Side-chain preferences of a minibinder against a phasin domain-containing protein

The target was a phasin domain-containing protein, represented by this sequence: MSTRIPQQLIDAQAASTRQLFSFSSKAFEGLENLTVLNLQVFKATLAENQALAMKAVTARPGELVALSASLVKPTAEKFAAYSRHVREILSEVQGGFSTTLQSQVQQHQRDAKVFVENLTKHAATGNDVVLTG

The starting design was an 83-residue minibinder with this sequence: SAEALKAFEKMIKFQEKEDEEKMKEFEERKKKRKERAGGLSEEEVKKDVLELLQEPATEFMLFIAKDQMDFQKWLLALAEANA

Structure prediction before any mutation:
């Protein structure tokens, strides 16, 4: 039973750190993709609104009512497409969480939790809790 | 027409309600995660990451929905003013 900082624990901490960076990378890719999608949708909406506004400048009252009604279908289609693309982005992020690392991540997270608890625990009577393998 | 405006408002209100329900679920999970401070599992980490991505998506959809509704109202107000 190790009583200090054994090489096994150092290796486990390094592996946990690499896995944590992998999760952060996937989340960051997802955020980048969402940002690009939002910008694309925003720019398309502005262009569509500008085109309708230009038509509205010369439109009669009946045409203005028709223009206002013409917003409904394209807007609904845009939301349906947006929701589909968001789902695709989330699916890509979720797929990047490999199940092949699940047991090692849980073990490394448990080790990190024990270290953090020992460093921050002030009122506990427990001392160094030996991790059970 | 007034019927078209009503249909658009129903669609926007329905989407806002769905987005609000998702936001409530997100806030409740966020609250539970704080109550479990220091306890993490791979499943909880995955859920927290996905929720952080869903929040800005929900806010953006609500922003676009309000913008389109305001634009439609502007067109109808202009039609009334010129009638």
């Amino acid at each position: 039973m190790s009583t200090r900082i054994p090489q096994q624990l150092i290796d486990a901490q390094a592996a946990s750190t690499r896995q944590l960076f992998s999760f952060s990378s996937k989340a960051f890719e997802g955020l980048e993709n969402l940002t690009v999608l939002n910008l694309q949708v925003f720019k398309a909406t502005l262009a569509e609104n500008q085109a309708l506004a230009m038509k509205a400048v010369t439109a009669r009252p009946g045409e203005l009512v028709a223009l206002s009604a013409s917003l409904v279908k394209p807007t609904a289609e845009k939301f349906a497409a947006y929701s589909r693309h968001v789902r695709e982005i989330l699916s890509e992020v979720q797929g990047g969480f490999s199940t092949t690392l699940q047991s090692q991540v849980q073990q490394h997270q448990r080790d990190a939790k024990v270290f953090v608890e020992n460093l921050t625990k002030h009122a506990a009577t427990g001392n160094d809790v030996v991790l059970t393998g | 027409s007034a019927e078209a405006l009503k249909a658009f408002e129903k669609m926007i209100k329905f989407q806002e309600k769905e987005d609000e329900e998702k936001m409530k679920e997100f806030e409740e999970r966020k609250k539970k995660r704080k109550e479990r401070a220091g306890g993490l599992s791979e499943e909880e980490v995955k859920k927290d990451v996905l929720e952080l991505l869903q929040e800005p998506a929900t806010e953006f959809m609500l922003f676009i929905a309000k913008d389109q509704m305001d634009f439609q109202k502007w067109l109808l107000a202009l039609a009334e003013a010129n009638a």

The site was a long, largely hydrophobic surface formed by the target's helices. The binder's second helix ran along it from target Phe23 and Phe97, past Leu34, Phe42, Phe79 and the polar Asn49, to Leu64 and Pro61. All structures and outcomes reported here were computed rather than measured, and remain plausible but unverified predictions.

In the first round, the P56T variant was predicted to be a better binder than the starting design. Threonine packed against target Leu34, as proline had, and the pose shifted. The contacts did not explain the gain, although removing a proline may have allowed a more regular second helix. The mutation was carried forward.

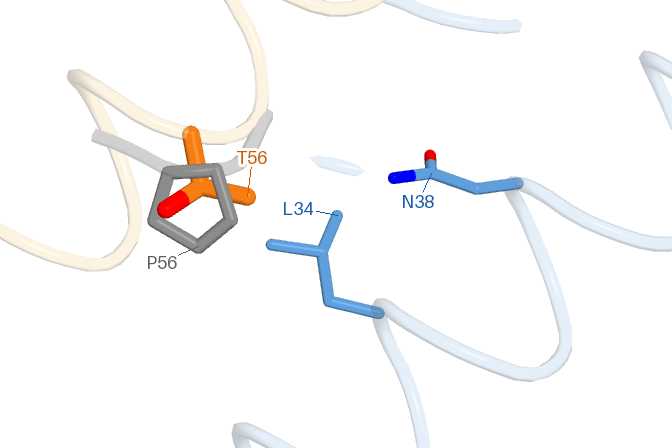
P56T beside target Leu34 and Asn38, with the old side chain in gray, the new one in orange and target residues in blue. Here and below, any dashes link polar atoms that lie close in one sampled model; a bond that most other predictions lack is treated as absent in the text.

The computed outcome of A83L was a large loss of binding relative to the best design so far. The binder's terminal alanine had only grazed target Pro61, and with leucine the complex could not be placed reliably. So slight a contact offered little explanation, and alanine was retained.

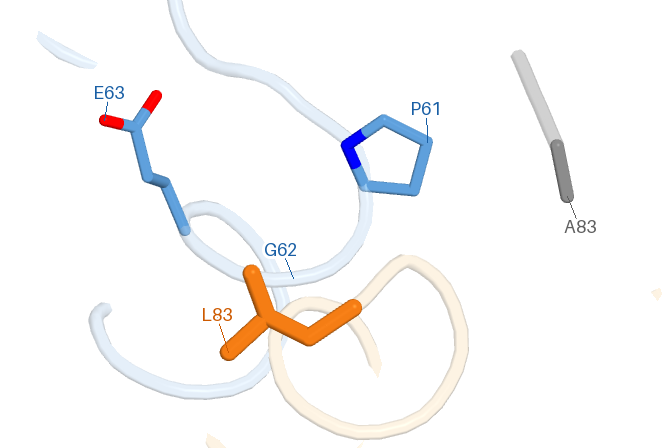
A83L laid onto the earlier pose, near target Pro61, Gly62 and Glu63.

Judged by the prediction, A57E was a severe loss for binding. Binder Ala57 had nestled against target Leu34, Tyr82 and Val86, whereas the glutamate variant had no dependable pose. This hydrophobic recess probably could not accommodate a longer side chain whose charge needed water or a partner.

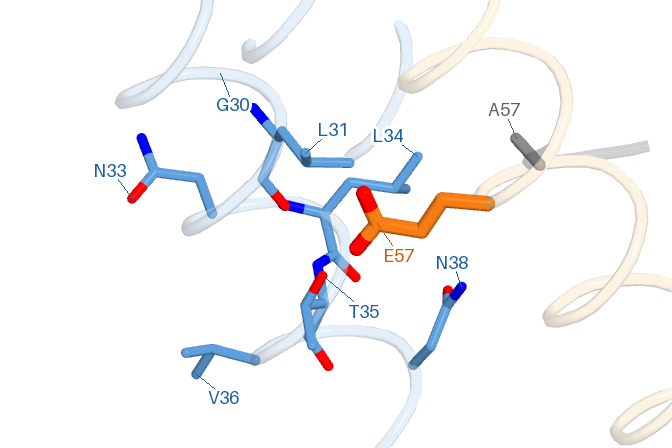
A57E laid onto the earlier pose, near target Leu31, Leu34 and Asn38.

Swapping in I64N gave a weaker predicted binder than the best design so far. Midway along the second helix, isoleucine had touched target Phe42 and Phe79, but asparagine reached only Phe79. As the pose shifted, binder Phe63 also left target Phe42, and binder Asp67 lost its hydrogen bond to target Asn49. A polar amide appeared poorly suited to this aromatic patch.

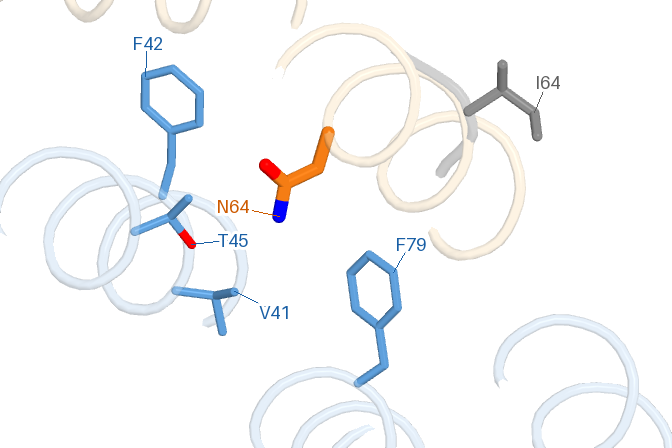
I64N with target Val41, Phe42, Thr45 and Phe79.

Once F71I was introduced, the binder was expected to hold the target more loosely. The ring of binder Phe71 had spanned target Asn49, Leu52, Ala53 and Leu71, of which isoleucine kept only Asn49. In the altered pose, binder Phe8 also parted from target Val72. The short, branched side chain seemed unable to replace the ring's broad surface.

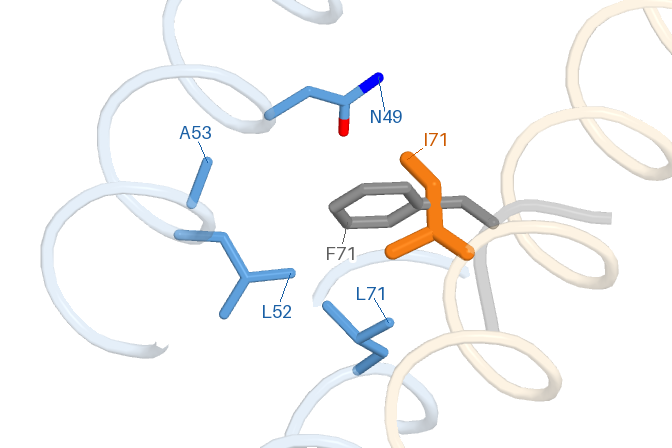
F71I with target Asn49, Leu52, Ala53 and Leu71.

Against the target, the S1W form was predicted to perform far worse than the best design so far. The binder's first residue had made only glancing contact with target Ala69, and tryptophan left the binding arrangement uncertain. Its bulk may have interfered, but the contacts did not establish a cause.

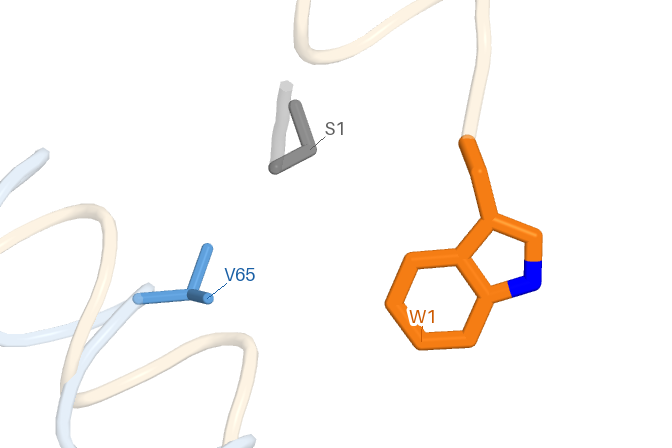
S1W laid onto the earlier pose, near target Val65.

The F71N variant was modelled as about as good a binder as the best design so far. Asparagine gave up the ring's contacts with target Ala53 and Leu71, but kept Leu52 and formed a hydrogen bond to Asn49. The pose moved, bringing binder Met61 onto target His108 and binder Ile64 onto target Val41 and Thr45, while binder Phe8 lost target Val72 and binder Gln68 its bond to Asn49. The new bond and packing may have supplied compensation that isoleucine lacked. Phenylalanine was kept.

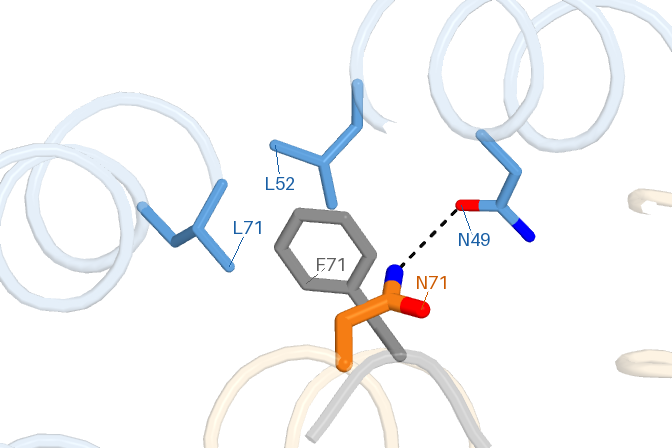
F71N with target Asn49, Leu52 and Leu71.

The predicted outcome of K46Q was no real change in binding. Early in the second helix, lysine had lain against target Phe23 and Phe97, whereas glutamine merely brushed Phe97. The shifted pose also separated binder Phe8 from target Val72 and binder Asp67 from target Asn49. These contacts seemed to contribute little, and the mutation was not kept.

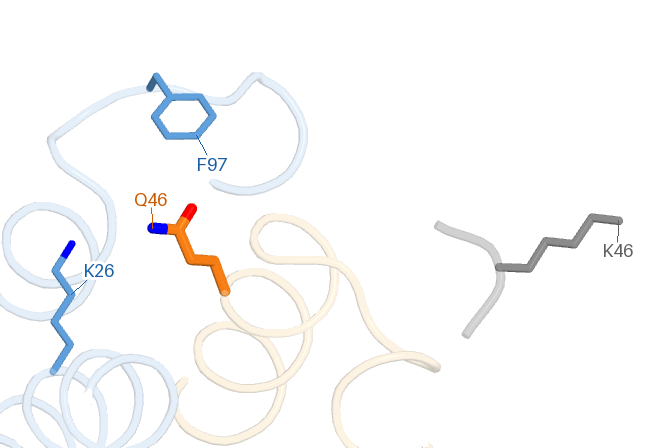
K46Q with target Lys26 and Phe97.

On the computed evidence, F60L was a large loss for binding. Binder Phe60 had sat among target Asn38, Val41, Phe42 and Tyr82, and leucine kept all but Phe42. In the new pose, binder Phe8 left target Val72, while binder Met61 gained target His108, Ala112 and Phe115. That these additions did not compensate suggested a need for the full aromatic ring at position 60.

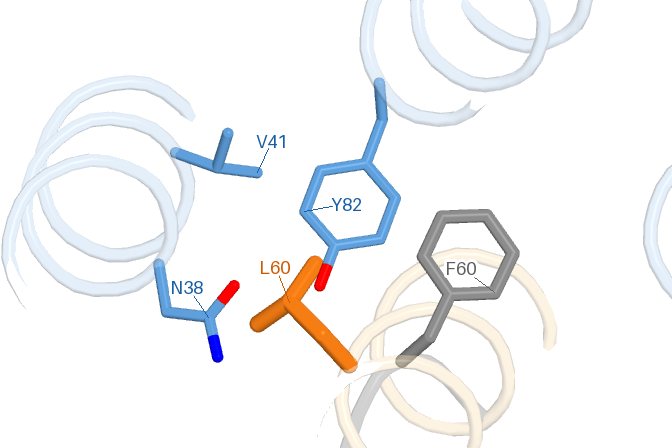
F60L with target Asn38, Val41 and Tyr82.

With A79F swapped in, the design ended up a much weaker binder in the prediction. Near the end of the second helix, alanine had fitted against target Pro61 and Leu64, and no reliable pose emerged with phenylalanine. The chains probably approached too closely there to admit a ring.

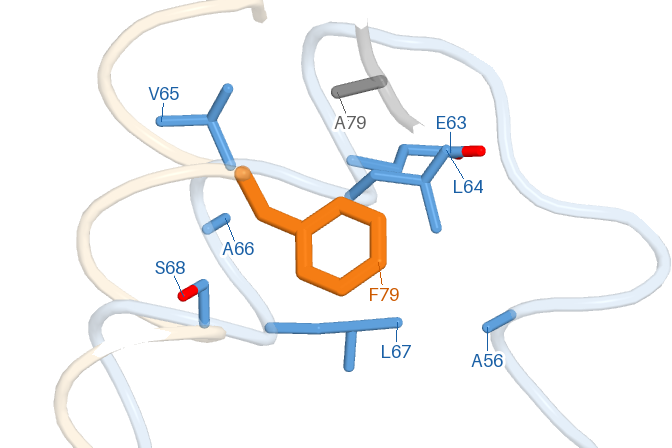
A79F laid onto the earlier pose, near target Ala56, Leu64, Val65 and Leu67.

Once A79W was made, the binder was likewise expected to bind far more loosely. Alanine's fit against target Pro61 and Leu64 again gave way to an uncertain complex. Both aromatic replacements thus pointed to limited space, and binder Ala79 stayed.

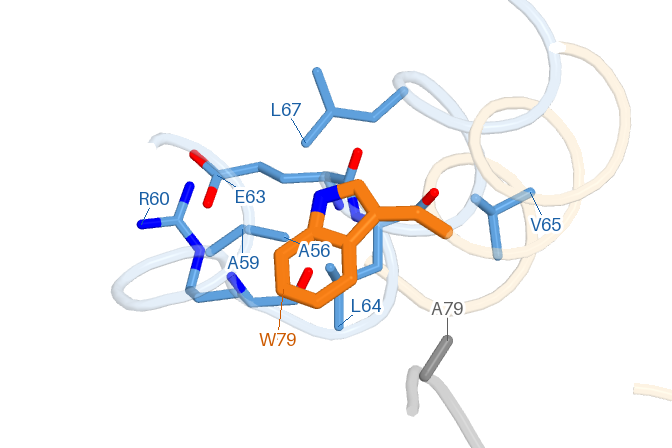
A79W laid onto the earlier pose, near target Ala56, Ala59, Leu64 and Leu67.

The L75V form performed worse in the model than the best design so far. Binder Leu75 had rested on target Leu67 and Ser68, while valine met Leu64 and Ser68 in a shifted pose that took binder Phe8 off target Val72. Valine's shorter reach and lower helix propensity could both have contributed.

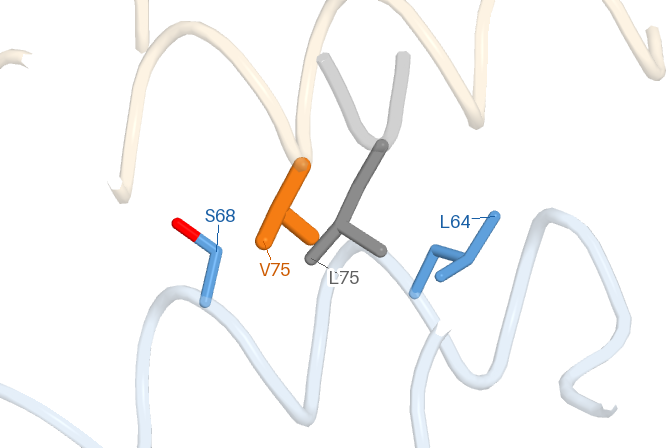
L75V with target Leu64 and Ser68.

The K46L variant was predicted to be about as good a binder as the best design so far. Leucine exchanged lysine's packing against target Phe23 and Phe97 for faint contact with Val93 and Gln94, and binder Leu50 settled onto target Leu90 as the pose moved. The position therefore appeared tolerant of polar and nonpolar residues alike, and lysine was retained.

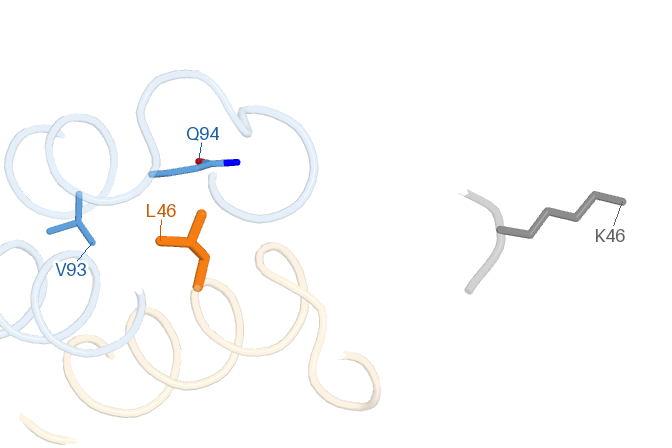
K46L with target Val93 and Gln94.

The modelled outcome of F8L was essentially unchanged binding. In the binder's first helix, phenylalanine had contacted target Val72 and Thr75, whereas leucine lay against Ser68 after a shift in pose. Losing Val72 was thus unlikely to account by itself for the declines in earlier rounds. The mutation was set aside.

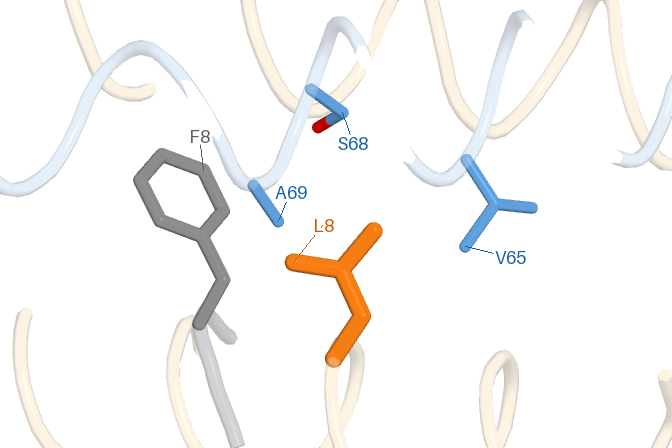
F8L with target Val65, Ser68 and Ala69.

As predicted here, Q68Y was a loss for binding. Binder Gln68 had packed against target Thr45 and Thr75 and hydrogen-bonded to Asn49. Tyrosine instead contacted target Leu71, Thr75 and Leu119 and bonded to His122. The rearranged pose gained contacts, including a salt bridge from binder Lys22 to target Asp111, but binder Phe8, Gln72 and Leu76 lost packing. The rigid ring may have displaced a helix that the flexible amide had seated well.

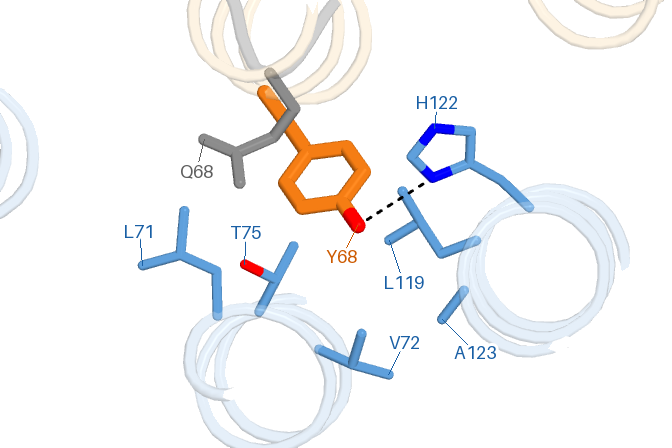
Q68Y with target Leu71, Thr75, Leu119 and His122.

Swapping in V45I left the design binding much like the best design so far, according to the model. At the start of the second helix, valine had lacked a consistent partner, and isoleucine reached target Phe23. Binder Ala4 gained target Ala69, but binder Gln72 and Leu76 lost their packing against target Leu71 and Ser68, respectively. These changes may have cancelled out, and valine was kept.

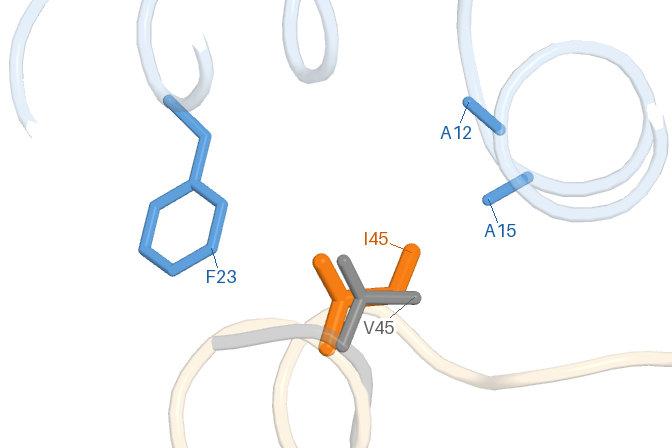
V45I with target Ala12, Ala15 and Phe23.

Once D67I was introduced, the binder was predicted to bind the target more tightly. Aspartate's hydrogen bond to target Asn49 was replaced by isoleucine's packing against Phe42, and the shifted pose released binder Phe8 from target Val72. A nonpolar side chain probably suited this aromatic neighbour better than a carboxylate, which is costly to remove from water. The mutation was carried forward with P56T.

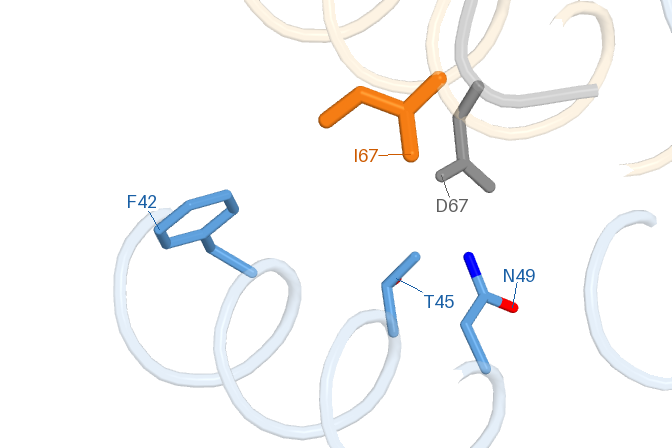
D67I with target Phe42, Thr45 and Asn49.

Against the target, the R33L form was computed to perform far better than the best design so far. Arginine, in the first helix, had made no lasting target contact, whereas leucine packed against target Phe28. Along the same helix, binder Phe8 gained target Gln50 and Ala53 and binder Asp19 gained target Phe42, although binder Ile64, in the second helix, lost Phe42. Leucine plausibly anchored the first helix as an additional binding surface, and it was kept.

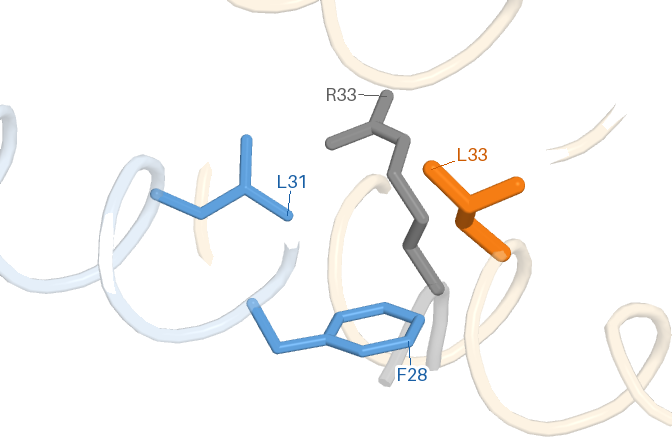
R33L with target Phe28 and Leu31.

The F63W variant was expected to be about as good a binder as the best design so far. Either ring lay against target Phe42, but with tryptophan, binder Thr58 and Met61 lost contact with target His108, and binder Leu76 with target Gly126. The larger ring offered no evident advantage and was not adopted.

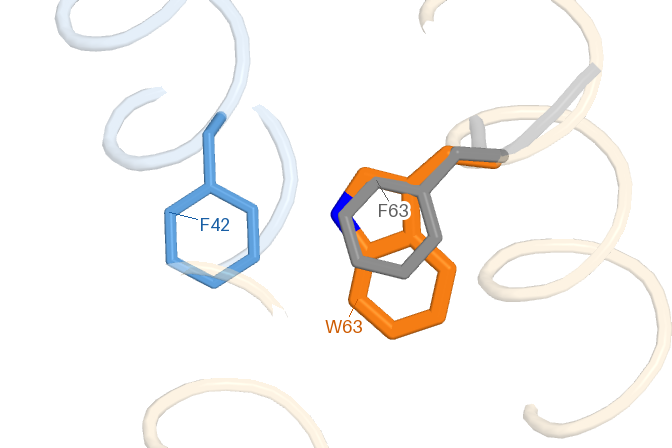
F63W with target Phe42.

The best design overall combined R33L, P56T and D67I, and was predicted to bind far better than the start. Its sequence was: SAEALKAFEKMIKFQEKEDEEKMKEFEERKKKLKERAGGLSEEEVKKDVLELLQETATEFMLFIAKIQMDFQKWLLALAEANA

Its complex was modelled with confidence and engaged both binder helices. The first followed the target from Val57 to Phe28, while the second covered the original site and also reached target His108, Phe115, Leu119 and His122.

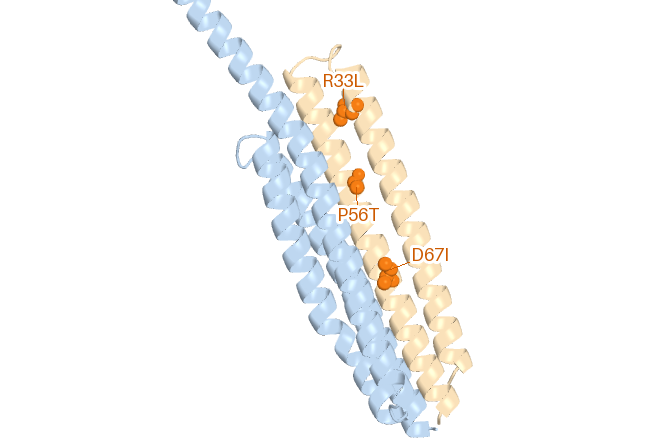
The whole final complex, with the target in pale blue, the binder in pale orange and the side chains that differ from the start as orange spheres.

Taken together, the predictions favored a binder with closely fitted hydrophobic side chains on both helices: Leu33 against target Phe28, Ile67 against target Phe42, an aromatic Phe60 between target Phe42 and Tyr82, Ile64 against target Phe79, and Leu75 reaching target Leu67. They preferred threonine to proline at binder position 56, and glutamine to tyrosine at 68, near target Asn49. Binder position 71 accepted a broad ring or a hydrogen-bonding asparagine but fared worse with isoleucine, whereas positions 8, 45, 46 and 63 tolerated the replacements tried. Apart from trading the ring at binder position 60 for leucine, the changes most strongly disfavored were glutamate at Ala57, aromatic bulk at Ala79, and the larger hydrophobic residues tried at the binder's two ends.